Interviewer: The target is a DUF3231 family protein from Bacillaceae: MDVPNLENQKSRLTSSEITSLWTQYIQDTMSVCISKYVLAKVKDPEVYSLFEFTLKLAEKHLYVLRDIFKAEKLDLSIGFTDKDVNLDAPPLFTDTFWLVYIHEMTMHGLAGYSISFSVSARKDIRDHYYQCNIDAMDLYNKSIEILISKGIYLSTISLLF

The starting design is an 89-residue minibinder: SSDDDEEDAIRLEKIKKALIIMFANQGNVSYKTVADFLEDFLAEVDKDGLNPLDEEVLIAFFDKYADYAMDLLLEDYADNLNGKPPSRR

Where do they meet?

Designer: Binder helices 1 and 3 cover a mostly helical site. The target offers a hydrophobic patch around Phe93, Phe97 and Tyr101, continuing past His108 to Ile115. All structures and outcomes here are predictions, with no affinity measurements behind them.

Interviewer: What does F62I do in helix 3?

Designer: It is expected to enhance affinity greatly. Isoleucine keeps phenylalanine's contacts with target Val100, Tyr101 and Glu104, and trades Met105 for Phe97. The smaller side chain may seat the helix better, although binder Ala66 loses a backbone hydrogen bond to target His108. This mutant becomes the parent.

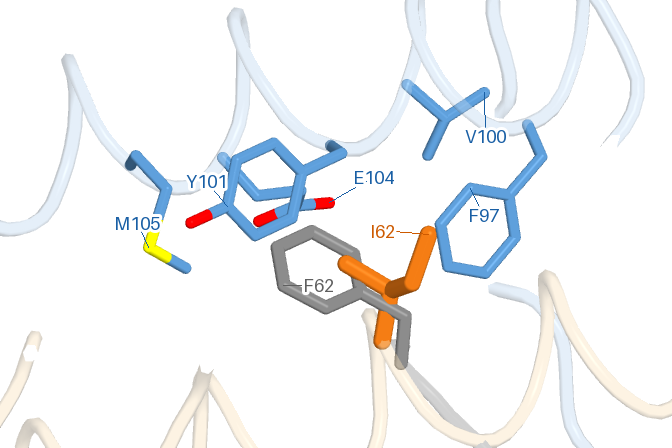
F62I, with the old side chain gray, the new orange, and target Phe97, Val100, Tyr101, Glu104 and Met105 blue. In every panel, a dashed line is a polar contact in that particular model; the text counts only contacts that most of the models share.

Interviewer: And I59V, a turn away?

Designer: Predicted affinity is about the same. Valine keeps target Val100, gives up Thr96 and Phe97, and picks up Ile157, which may compensate. The parent keeps Ile59.

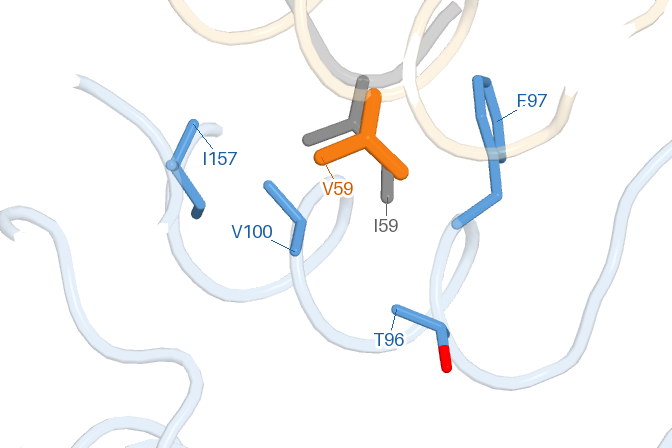
I59V with target Thr96, Phe97, Val100 and Ile157.

Interviewer: What about R11M in helix 1?

Designer: It is expected to bind comparably. Arginine hydrogen-bonds to the backbone of target Pro91 and Leu92, whereas methionine only grazes Leu92. Those bonds may add little because water competes for them. Arg11 stays.

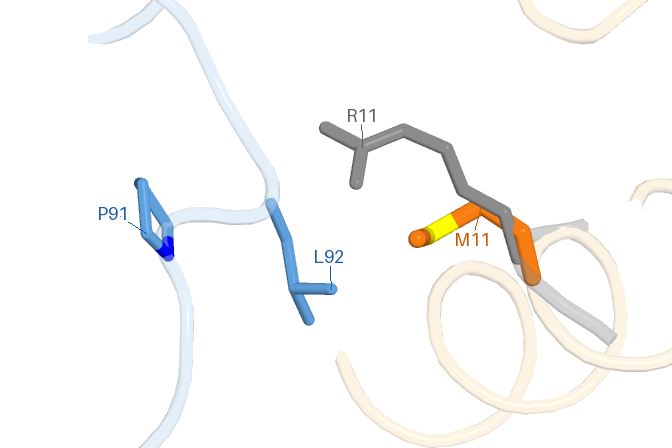
R11M beside target Pro91 and Leu92.

Interviewer: How does Y77G fare in helix 3?

Designer: Predicted stability hardly changes, so it isn't adopted. Tyrosine rests against target Ile115 and hydrogen-bonds to Ser118. Glycine loses nearly all of that, but binder Leu81 now reaches target Val119, possibly offsetting the loss.

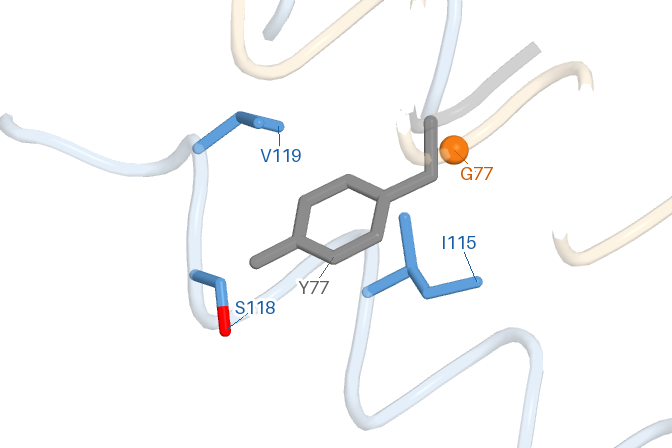
Y77G with target Ile115, Ser118 and Val119.

Interviewer: And E55K, toward that helix's other end?

Designer: It is predicted to destabilize the complex severely. Glutamate lies against target Thr94 and hydrogen-bonds to it, while the mutant has no reliable binding pose. Lysine cannot accept a hydrogen bond as a carboxylate does, which could explain the drop. Glu55 remains.

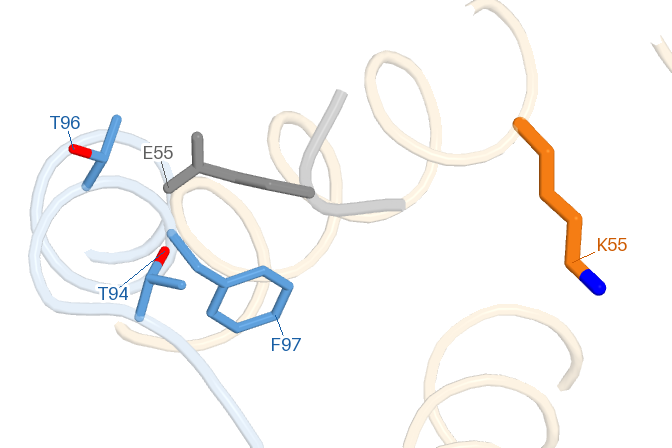
E55K laid onto the parent's pose, with target Thr94, Thr96 and Phe97.

Interviewer: What happens with L19Y in helix 1?

Designer: Expected affinity is similar. Tyrosine covers target Phe93 and Phe97 as leucine does, so a ring seems to fit. Binder Gln26 and Asn28 lose hydrogen bonds to the target at no evident net cost. Leucine is retained.

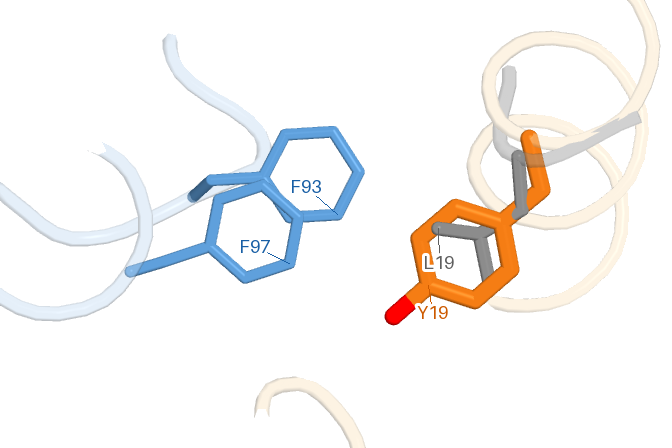
L19Y with target Phe93 and Phe97.

Interviewer: And G27T, at the end of helix 1?

Designer: This mutant is expected to be a stronger binder. Glycine only brushes target Gln27, but threonine reaches Met105 and His108, and binder Gln26 gains a hydrogen bond to target Tyr101. The added side chain probably fills unused space. The parent is now F62I/G27T.

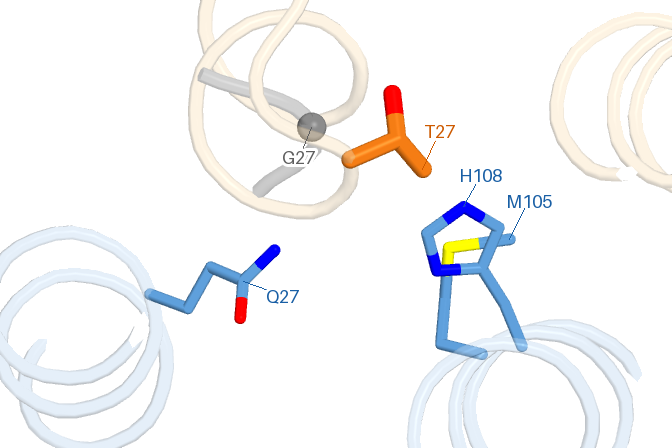
G27T with target Gln27, Met105 and His108.

Interviewer: What does A66Y do in helix 3?

Designer: Predicted affinity stays level with the new parent's. Alanine touches target Glu104, and tyrosine adds Met105 and His108. However, binder Phe23 loses its contact with that methionine, so packing may simply be redistributed. Ala66 stays.

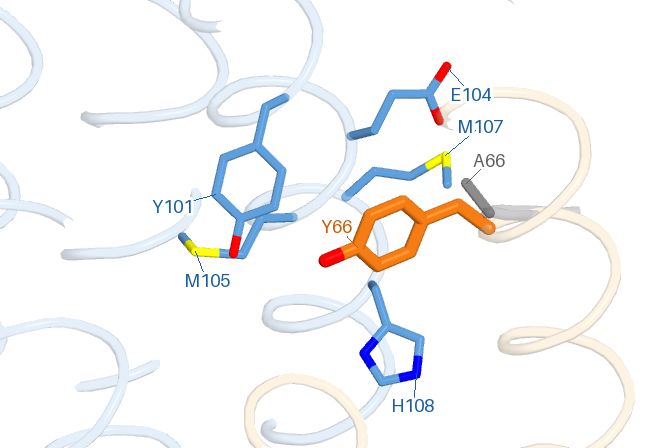
A66Y with target Glu104, Met105, His108 and their neighbours.

Interviewer: How about I21L in helix 1?

Designer: No real change in affinity is expected, and it isn't kept. Isoleucine scarcely reaches target Met30, while leucine settles against Met30 and Phe80. The contacts don't explain why that brings no gain.

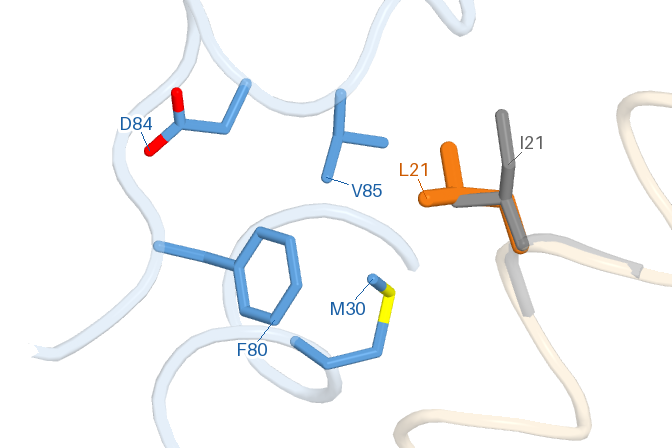
I21L with target Met30, Phe80, Asp84 and Val85.

Interviewer: And L19H?

Designer: It is expected to be a much weaker binder, so Leu19 stays. Leucine sits on target Phe93 and Phe97, but the histidine mutant cannot be placed with confidence. Since the larger tyrosine is tolerated, polarity is a likelier cause than bulk.

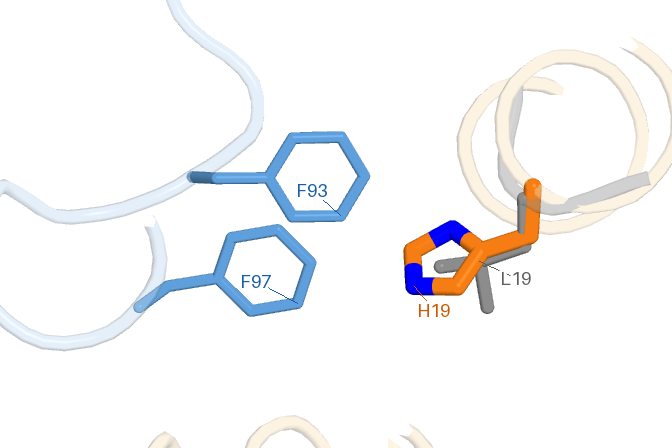
L19H laid onto the parent's pose, with target Phe93 and Phe97.

Interviewer: What about R11K, which keeps the charge?

Designer: Predicted affinity is essentially unchanged. Lysine makes no lasting target contact, again suggesting that arginine's bonds to target Pro91 and Leu92 are dispensable. The parent stands.

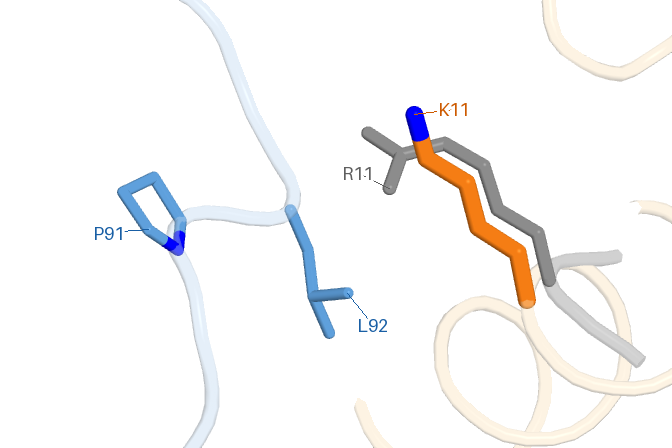
R11K beside target Pro91 and Leu92.

Interviewer: And M22F, further along helix 1?

Designer: The complex is predicted to be about as stable. Phenylalanine keeps target Ile34 and Trp98, exchanging Phe93 and Phe97 for Met30 and Val85. That looks like an even trade of hydrophobic contacts, and Met22 remains.

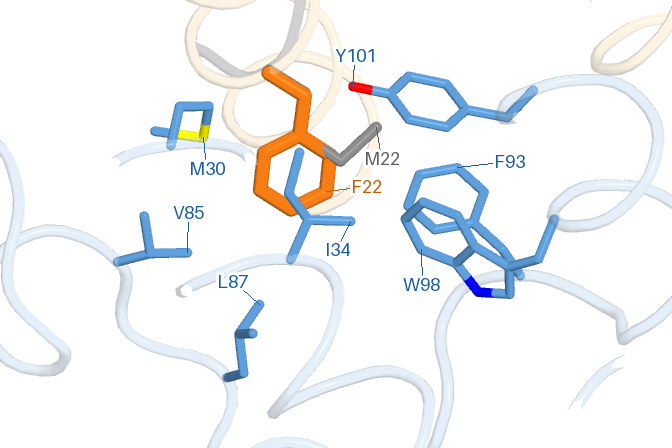
M22F with nearby target residues, including Met30, Ile34, Val85, Phe93 and Trp98.

Interviewer: What does L73W do in helix 3?

Designer: It is expected to reduce affinity. Leucine lies against target His108, Ala111 and Ile115. Tryptophan swaps Ala111 for Gly112 and adds a hydrogen bond to His108, but its rigid double ring may fit poorly so close to the target helix. It is dropped.

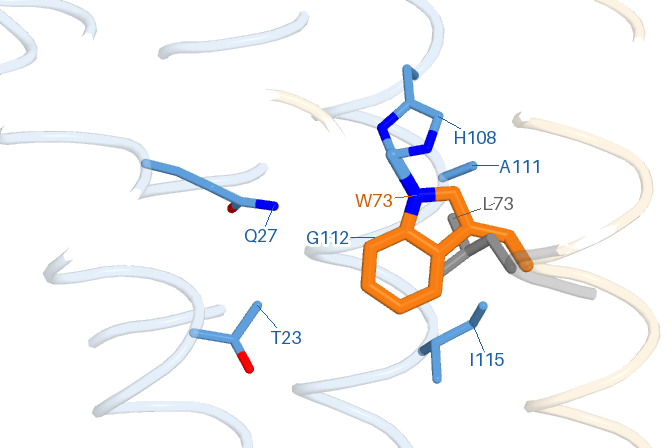
L73W with nearby target residues, including His108, Ala111, Gly112 and Ile115.

Interviewer: And L73M?

Designer: Predicted affinity roughly matches the parent's. Methionine preserves leucine's contacts and adds target Gly112, while binder Phe41 and Leu50 pick up target Phe161. A flexible chain presumably adapts where tryptophan cannot. Leu73 stays.

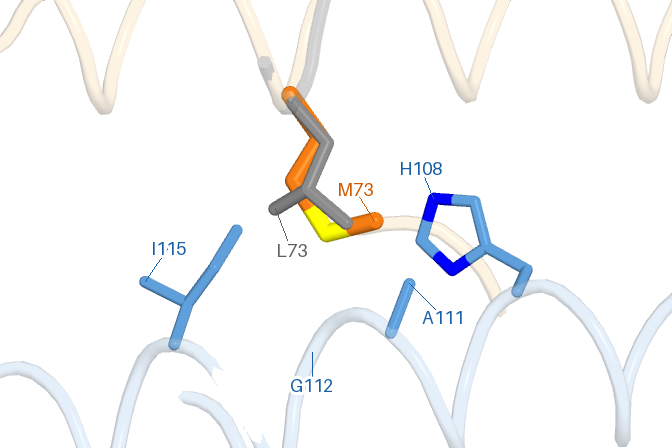
L73M with target His108, Ala111, Gly112 and Ile115.

Interviewer: How does L19M compare?

Designer: It is expected to bind about as well, and isn't carried forward. Methionine holds target Phe93 but loses Phe97. Its hydrophobic character seems sufficient for this patch.

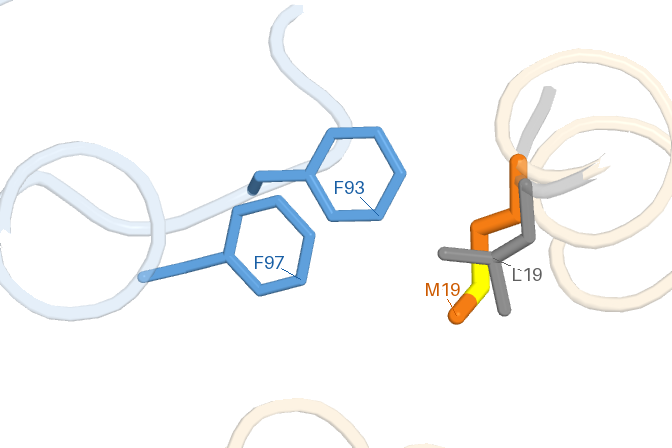
L19M with target Phe93 and Phe97.

Interviewer: What about A69S in helix 3?

Designer: Little change in stability is predicted. Alanine just skims target His108, and serine hydrogen-bonds to it. The cost of taking water from the hydroxyl may cancel that gain. Ala69 remains.

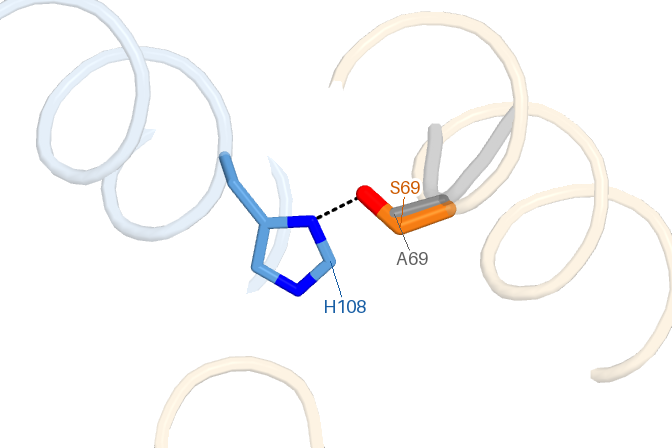
A69S beside target His108.

Interviewer: And L74V, in the same helix?

Designer: Expected affinity is much the same. Leucine only grazes target Ile115, and valine has no persistent contact, so there is probably little to lose. The parent is unchanged.

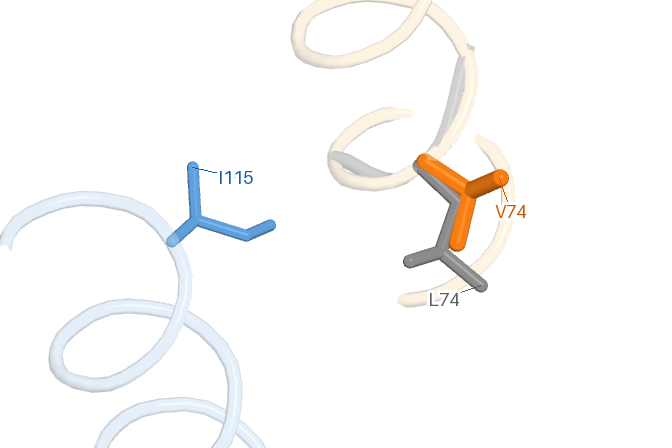
L74V beside target Ile115.

Interviewer: Which design ranks highest overall?

Designer: F62I/G27T, which is expected to be a far stronger binder than the start and has a confidently modelled interface. Its sequence is: SSDDDEEDAIRLEKIKKALIIMFANQTNVSYKTVADFLEDFLAEVDKDGLNPLDEEVLIAFIDKYADYAMDLLLEDYADNLNGKPPSRR

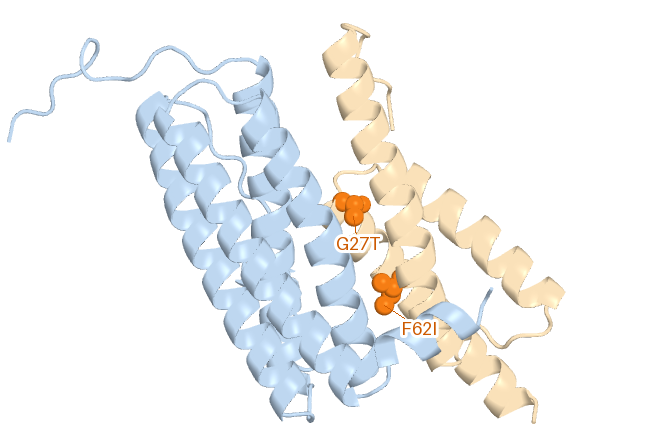
The whole complex, with the target pale blue, the binder pale orange and the F62I/G27T side chains as orange spheres.

Interviewer: So what does this target want from a binder?

Designer: The predictions favor hydrophobic coverage of the target's aromatic patch, supplied by binder Ile15, Leu19, Met22, Phe23, Leu58 and Ile59. They prefer isoleucine to phenylalanine at binder position 62, and threonine to glycine at 27, facing target Met105 and His108. They also favor glutamate at binder position 55, bonding to target Thr94, and leucine or methionine at binder position 73.

They argue against giving the binder lysine at 55, histidine at 19 or tryptophan at 73. Positions 11, 74 and 77 tolerate the mutations tried, and an extra contact or hydrogen bond alone doesn't reliably raise predicted affinity.